The starting design is a 79-residue minibinder of two helices, set against a phBC6A51 family helix-turn-helix protein from Paenibacillus.

Target: MPRQKKPKRGRPVMPLDDRHLLAIELLTTVPTPNLEEIARACGVSRRQLYRYRQRKDFVRELDKVQRRKREECRRRLNANTKYVMTARDIEDLLRIHGLFA

Starting design: MKEIIKSIQGIIDSLYSIARLYWKLDNLEIELEDAGSSKSAIEKVKSLKKVLNDITEDLLDIKKDLVELAKEIEKEEEQ

Predicted starting complex, target first:
């Protein structure tokens, strides 16, 4: 038996994979695609997305990515040293964060 | 211009908060289904999710209008 599993060590914990990371990227896009569209893009079901959101490591990464996106957007919109953002700069920043004008 | 930028930032913050509430309501909908809750309770949660989508659309419309306002103010100041 090439696979050495010890089920008594608790439940299996899989690392976050590409589907988890894509789900996090889409869930933190604003406006957020509906959950059926996100599931379809990730190749999973809506219930599987719910199971993702029950994992503490998934939620921790989701919160981290969302906070980072919010803080970066706030920082860029409030940059006011020697440069005043043009309307075009605002529009471009909104596109980067998925806040399409 | 500074107040327009602040308003846009406020809308963006609200959109992130609404997205998070939407995830929580989706969790609740699934948990009610699994618990065998009434169809009325489940439909209420679905209705609240729809309300959040409507608010999201309104906020996006306002954001778009604020960007257009910024363009108009910028053009007037350069004349």
């Amino acid at each position: 038996m090439p696979r050495q599993k010890k089920p008594k060590r608790g439940r299996p914990v899989m690392p976050l994979d590409d589907r988890h990371l894509l789900a996090i990227e889409l869930l933190t896009t604003v406006p957020t695609p509906n959950l059926e569209e996100i599931a379809r893009a990730c190749g999973v079901s809506r219930r599987q997305l719910y199971r993702y959101r029950q994992r503490k490591d998934f939620v921790r990464e989701l919160d981290k990515v969302q906070r980072r996106k919010r803080e970066e957007c706030r920082r860029r919109l409030n940059a006011n040293t020697k440069y005043v953002m043009t309307a075009r700069d605002i529009e471009d920043l909104l596109r980067i964060h998925g806040l399409f004008a | 211009m500074k107040e327009i930028i602040k308003s846009i930032q406020g809308i963006i913050d609200s959109l992130y908060s609404i997205a998070r509430l939407y995830w929580k309501l989706d969790n609740l909908e699934i948990e009610l289904e699994d618990a065998g809750s009434s169809k009325s309770a489940i439909e209420k949660v679905k209705s609240l999710k729809k309300v959040l989508n409507d608010i999201t659309e309104d906020l996006l419309d306002i954001k778009k209008d604020l960007v257009e306002l910024a363009k108009e103010i910028e053009k007037e100041e350069e004349q």

Helix 1 supplies most of the interface. Its early residues meet a largely nonpolar patch around target L77, L94 and L99, its middle crosses target V30 and L27, and its acidic far end faces target R46, R47, Y50 and R53. Helix 2 adds contacts around target A87, E91 and L99. All structures and binding outcomes here are computer predictions, not measurements. Residues belong to the binder unless identified as the target's.

## Design 1: N27S

Is predicted binding lower or higher after N27S? Higher. Serine keeps both of the asparagine's interactions, resting against target Y50 and hydrogen bonding to target R53. The smaller side chain may fit more easily, though these contacts do not explain the gain. This design becomes the parent, the best so far, on which further mutations are made.

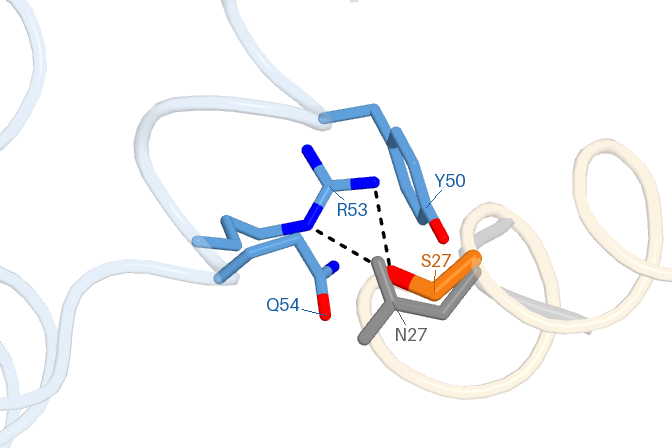
N27S beside target Y50 and R53, with the old side chain gray, the new one orange and target residues blue. Only one of the repeated predictions is pictured each time, with dashes for its possible hydrogen bonds; only those that persist from model to model count as bonds in the text.

## Design 2: E29K, D34K, V67A

Which way does predicted binding move with E29K, D34K and V67A? Sharply downward, and no reliable complex emerges. In the parent, E29 and D34 form salt bridges with target R46 and R47, so lysines probably turn attraction into repulsion. V67A also trims a side chain touching target E91, and its share cannot be separated. The parent stays.

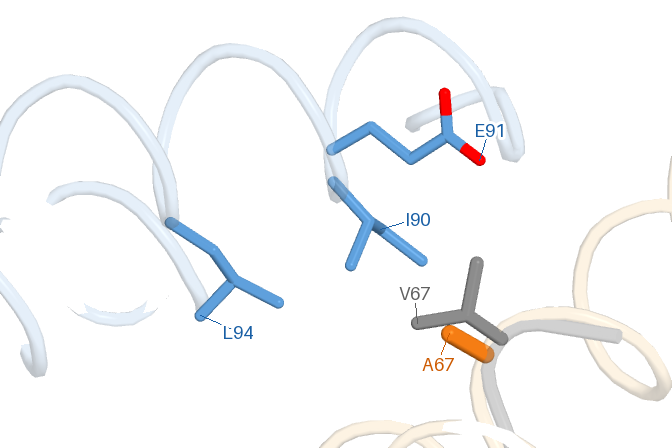
V67A laid onto the parent's pose, near target I90, E91 and L94.

## Design 3: W23N

Is W23N an upgrade over the parent? No, it is a predicted downgrade in binding. Tryptophan lies against target L27 and L62, whereas asparagine only grazes target L27, L35 and R53. It seems too short to replace the ring's contacts, and is dropped.

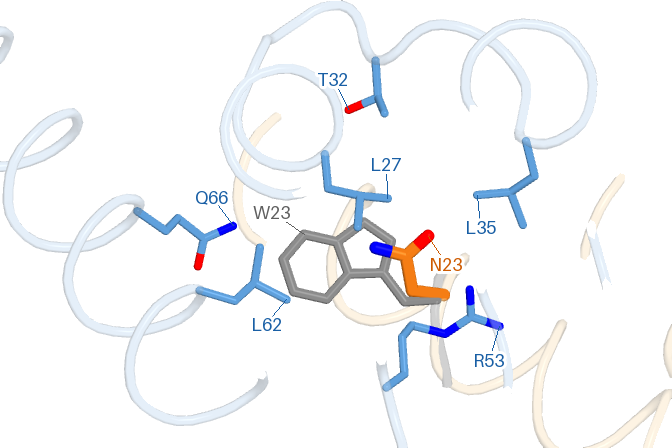
W23N among target L27, L35, R53 and L62.

## Design 4: Y16M

Is Y16M positive, negative or null for predicted affinity? Null, most likely. Methionine preserves the contacts with target V30, Q66 and R70 and adds target K69. The hydrogen bond to target Q66 comes from the backbone and survives. The aromatic ring appears dispensable, but the parent is kept.

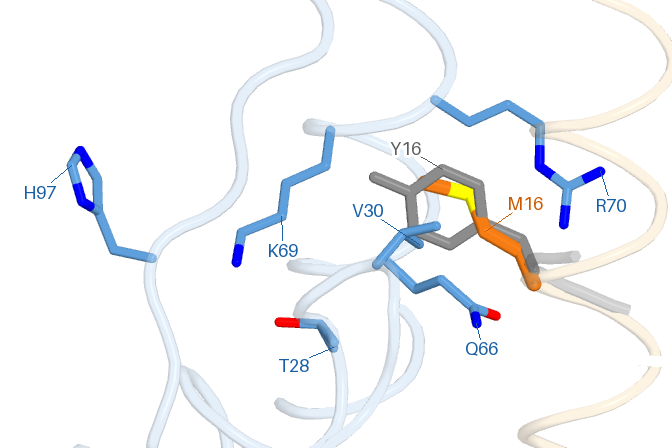
Y16M near target V30, Q66, K69 and R70.

## Design 5: A19V, E29V

After A19V and E29V, does predicted binding go down? Yes, a long way. V29 cannot make the salt bridge to target R46. V19 brushes more of the target around T32 than alanine does, without settling against it. Lost charge pairing, crowding or both could be responsible, and neither mutation is retained.

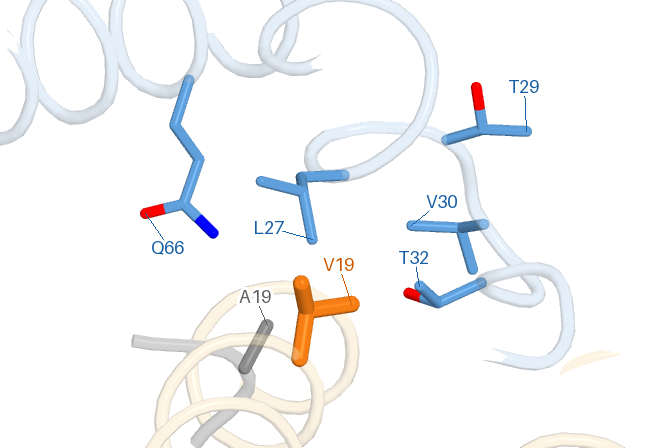
A19V near target L27, V30 and T32.

## Design 6: E31R, K64M, K71I

With E31R, K64M and K71I, is the binder expected to bind more or less avidly? Apparently neither. R31 still touches target Y50 but loses the hydrogen bond. On helix 2, M64 leaves target A101, and I71 gives up target A87 and the salt bridge to target E91. The binder shifts position, and the contacts do not show what offsets these losses. The parent stands.

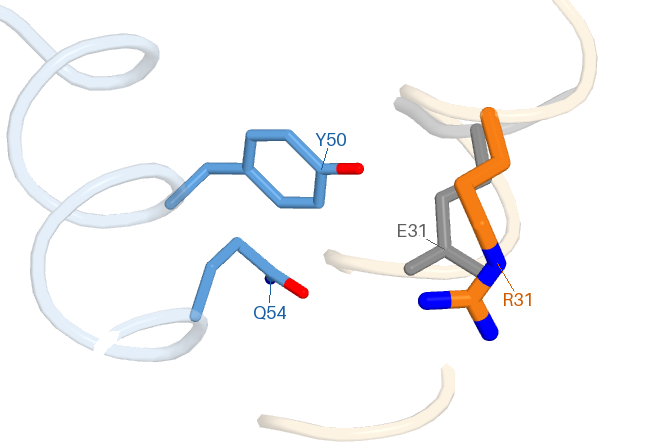
E31R beside target Y50 and Q54.

## Design 7: Y16M, S27D, K71Y

Is computed binding lower or higher after Y16M, S27D and K71Y? Essentially the same. M16 again covers the tyrosine's contacts. D27 turns a hydrogen bond with target R53 into a salt bridge, while Y71 makes the opposite exchange with target E91. The effects may cancel or may each be small. None is carried forward.

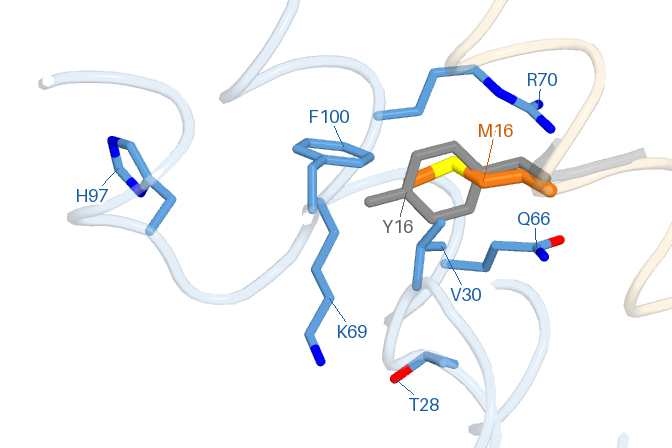
Y16M with target V30, Q66, K69 and R70.

## Design 8: I30Q, E74M

In which direction do I30Q and E74M take predicted binding? Far downward, leaving the binder's placement uncertain. The parent's I30 lies against target R46, R47 and Y50, a role that polar glutamine may fill poorly. Methionine's side chain cannot reproduce the hydrogen bond from E74 to the backbone of target A87. Either loss could matter, and both mutations are discarded.

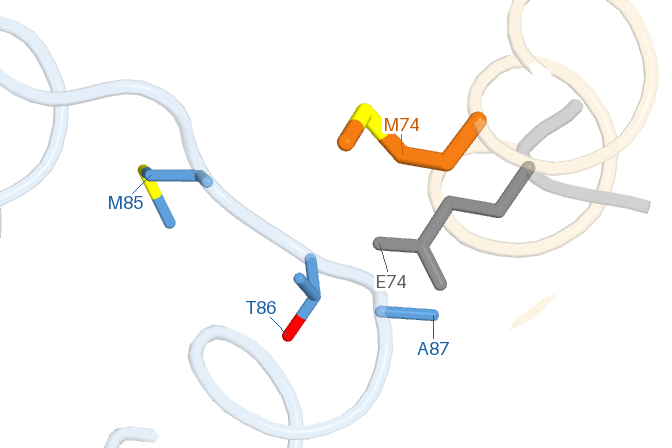
E74M beside target M85, T86 and A87.

## Design 9: A19P, D26G

Are A19P and D26G an upgrade for binding? No, they are a large predicted downgrade, with no dependable docking. Glycine removes the side chain that bridges target R46 and R53 and touches target L35. Proline and glycine also tend to destabilize helices, so helix 1 itself may suffer. The parent is unchanged.

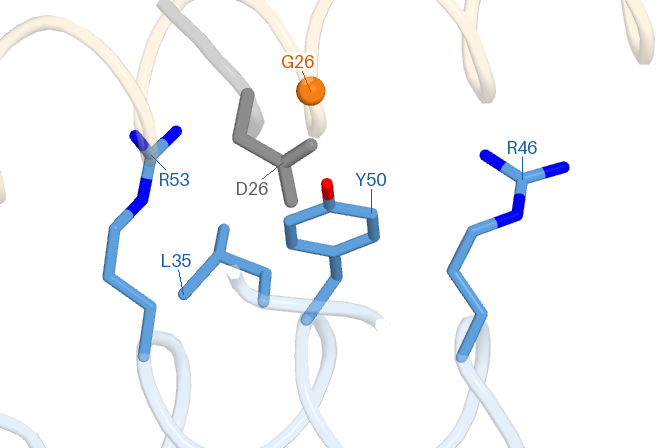
D26G among target L35, R46, Y50 and R53.

## Design 10: W23Q, K71R

Do W23Q and K71R rate as positive, negative or null for modelled affinity? Positive, most likely. Q23 gives up tryptophan's contact with target L62, but stays against target L27 and hydrogen bonds to its backbone. One carbon longer than asparagine, glutamine may have the reach that N23 lacks. R71 preserves lysine's contact with target A87 and salt bridge to target E91. The pair shares the credit and makes the new parent.

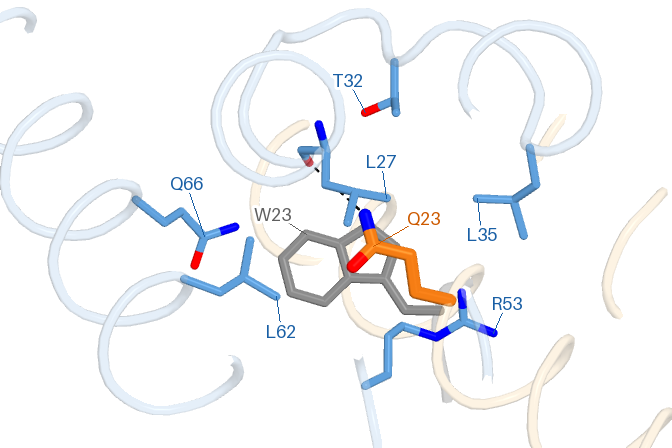
W23Q near target L27, R53 and L62.

## Design 11: Q9F, V67L, E74D

Does predicted binding fall after Q9F, V67L and E74D? No, it rises instead. F9 trades glutamine's hydrogen bond to target N78 for contacts with target C73, L77, L93, L94 and H97. L67 reaches beyond target E91 to target I90 and F100, while D74 keeps the hydrogen bond to the backbone of target A87. Burying more nonpolar surface is a plausible reason, though no mutation is tested alone. All three enter the parent.

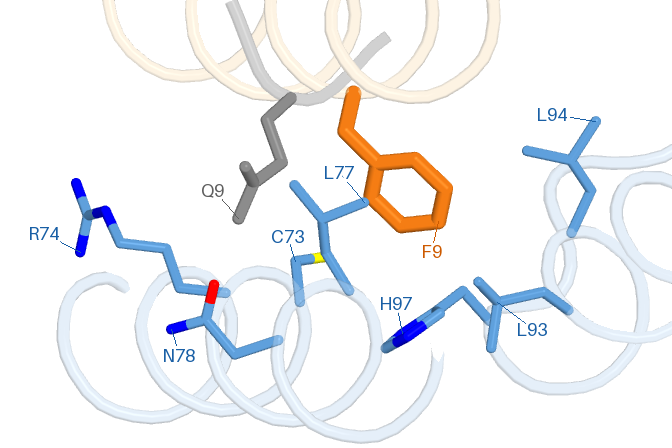
Q9F among target C73, L77, N78 and L94.

## Design 12: Q23Y

After Q23Y, is the binder predicted to bind more or less avidly? Less avidly, it seems. Tyrosine leans on target R53 and abandons target L27, including the hydrogen bond to its backbone. Nearby, R20 loses contact with target L62 and Q66. Bulk appears a poor substitute for a well-placed amide, so Q23 stays.

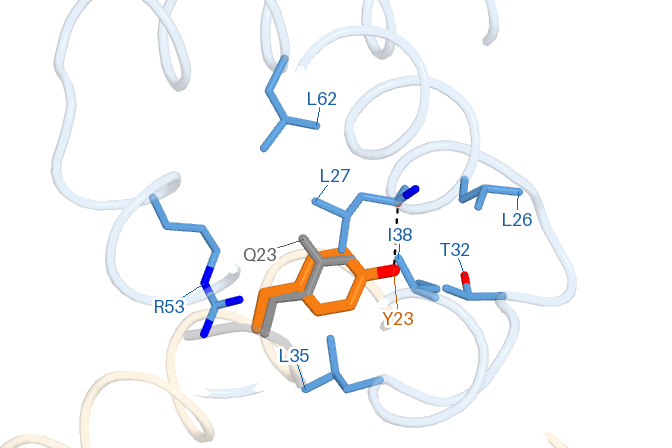
Q23Y near target L27, L35 and R53.

## Design 13: L15Q, Y16I

Is modelled binding lower or higher after L15Q and Y16I? Higher. Both positions still touch target V30. I16 also remains against target Q66, but loses the hydrogen bond to it and the contacts with target K69 and R70. Meanwhile F9 gains target R70 and R74, and D13 settles against target R70. The smaller residue 16 may let its neighbors fit better, although Q15 could contribute too. Both join the parent.

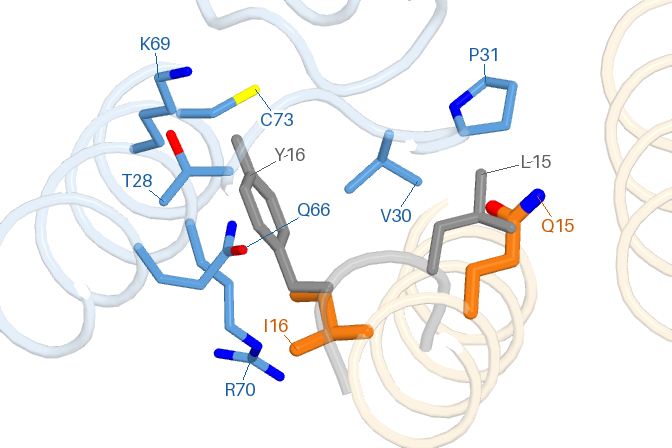
Y16I and L15Q near target V30, Q66 and R70.

## Design 14: I8M, R20M

Which way does computed binding move with I8M and R20M? Steeply downward. M8 touches target L94 as isoleucine does, but M20 loses arginine's salt bridge to target D63 and its contact with target L62. That makes R20M the likelier cause, without proving it. Neither is kept.

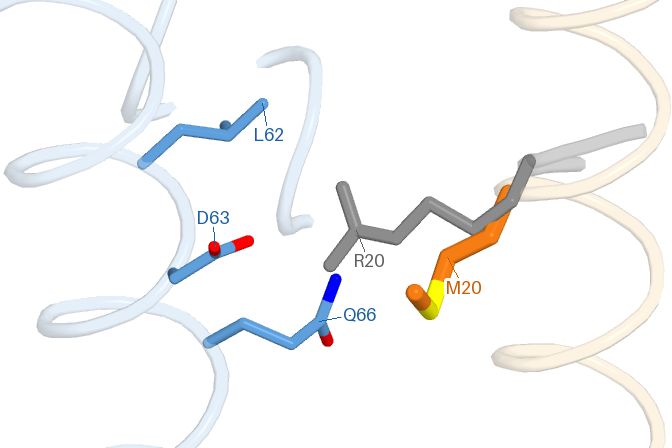
R20M beside target L62, D63 and Q66.

## Design 15: Q23D, E31Q, D34Y

Are Q23D, E31Q and D34Y an upgrade over the parent? No, predicted binding takes a major downgrade. D23 gains a salt bridge to target R53 but leaves target L27, and S27 loses its hydrogen bond to that arginine. Q31 scarcely reaches target Y50, Y34 forfeits the salt bridge to target R47, and E29 parts from target R46. One new charge pair apparently cannot repay the disrupted network, and the parent remains.

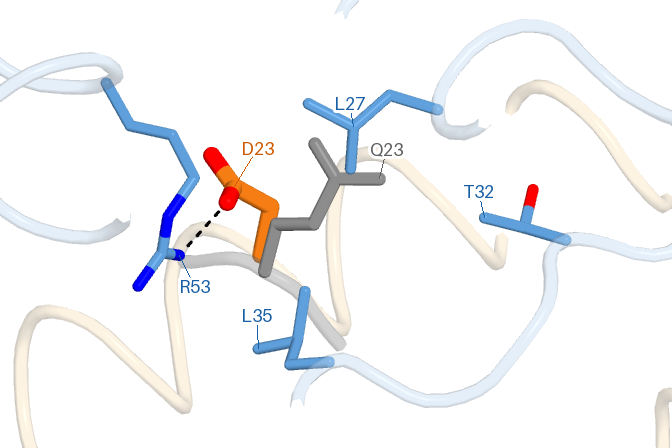
Q23D among target L27, T32, L35 and R53.

## Design 16: I11V, D61S, I73V

Are I11V, D61S and I73V positive, negative or null for expected affinity? Null, most likely. None of these positions holds a consistent contact with the target before or after, which probably explains their tolerance. R71 regains a salt bridge to target E91 without evident benefit. The mutations are set aside.

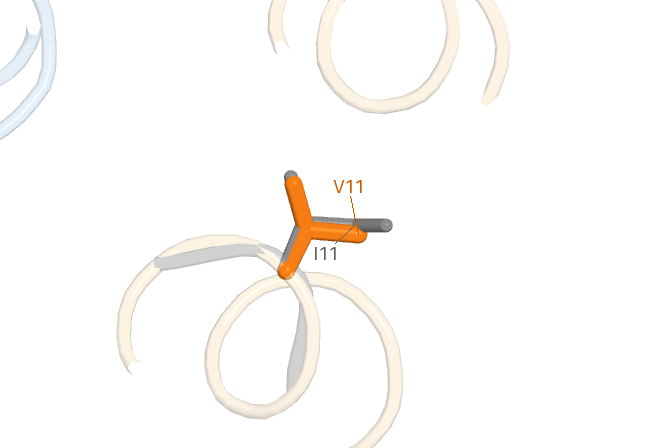
I11V, with no target residue close enough to draw.

## Design 17: E31K, R71N

Do E31K and R71N bring predicted binding down? Yes, they do. Lysine loses glutamate's hydrogen bond to target Y50 and only skims that residue. N71 still meets target A87, but I5, I8 and A70 lose their contacts with target I90, L94 and A87, respectively. Loosening at either end could be responsible, and the parent is retained.

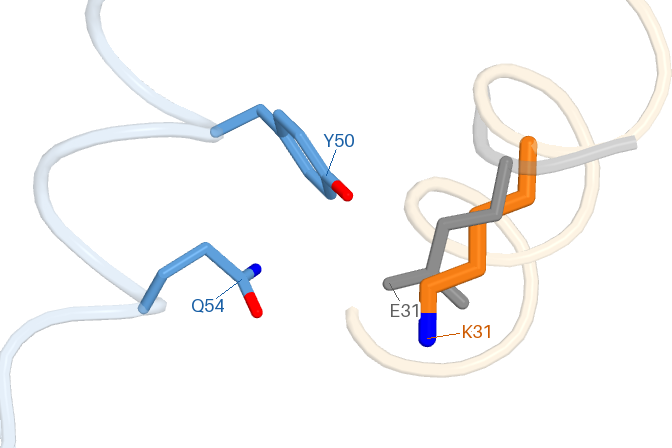
E31K beside target Y50 and Q54.

## Design 18: Q15M, E31D

With Q15M and E31D, is modelled binding more or less avid? Much less, it seems. M15 keeps target V30 and adds target P31. The shorter D31 still hydrogen bonds to target Y50 but no longer rests against it, suggesting that charge alone is not enough. L60 and K64 also lose target F100, so the damage cannot be assigned to one position. Both mutations are dropped.

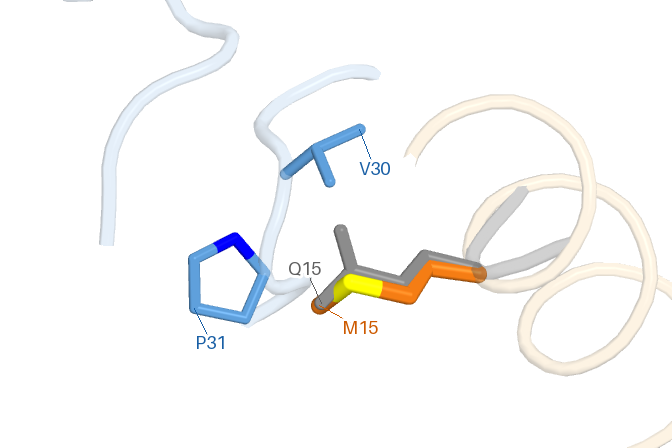
Q15M beside target V30 and P31.

## Design 19: F9I, E29R, D74W

Is predicted binding lower or higher after F9I, E29R and D74W? Far lower, with no trustworthy bound arrangement. Judging from the parent, isoleucine may underfill the site of F9 around target L77 and L94, R29 would face the like charge of target R46, and tryptophan removes the carboxylate near the backbone of target A87. Their separate costs are unknown, and the parent holds.

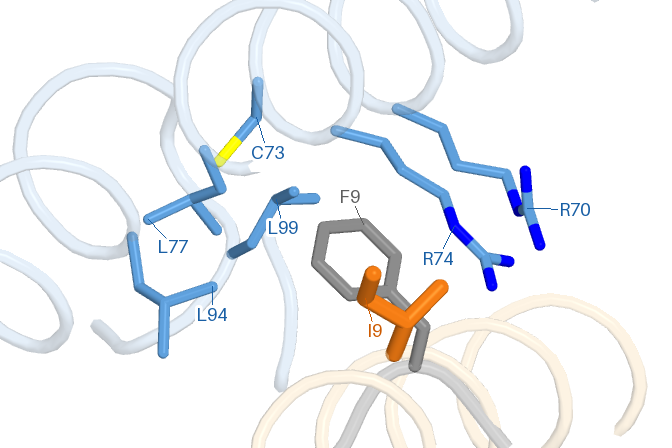
F9I laid onto the parent's pose, among target C73, L77, L94 and L99.

## What this target wants

Design 13 is the best overall, with predicted binding far better than the start. It carries Q9F, L15Q, Y16I, W23Q, N27S, V67L, K71R and E74D.

Final design: MKEIIKSIFGIIDSQISIARLYQKLDSLEIELEDAGSSKSAIEKVKSLKKVLNDITEDLLDIKKDLLELAREIDKEEEQ

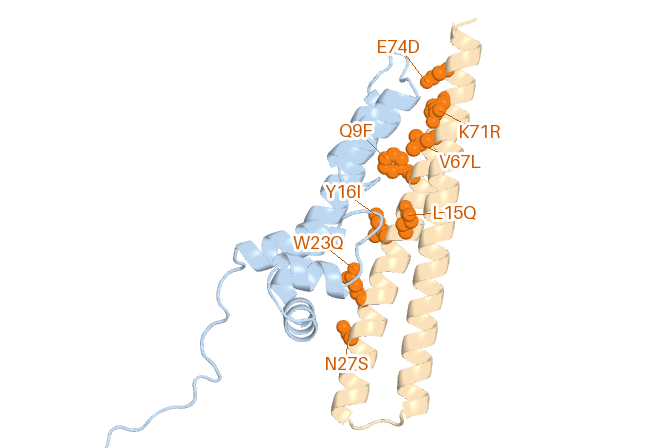
The final complex, with the target pale blue, the binder pale orange and side chains that differ from the start as orange spheres.

The predictions favor nonpolar bulk at one end of the interface: F9 against target C73, L77, L94 and L99, and L67 against target I90 and F100, with D74 bonding to the backbone of target A87. In the middle they favor Q15 and I16 together beside target V30, R20 paired with target D63, and glutamine at 23 reaching target L27. At the other end they favor acidic D26, E29 and D34 facing the target's arginines, with small, polar S27, nonpolar I30 and the full length of E31 around target Y50.

They disfavor asparagine or tyrosine at 23. Less certainly, because the evidence comes from combined mutations, they argue against removing or reversing the paired charges on helix 1, weakening contact with target Y50, and putting proline or glycine inside that helix.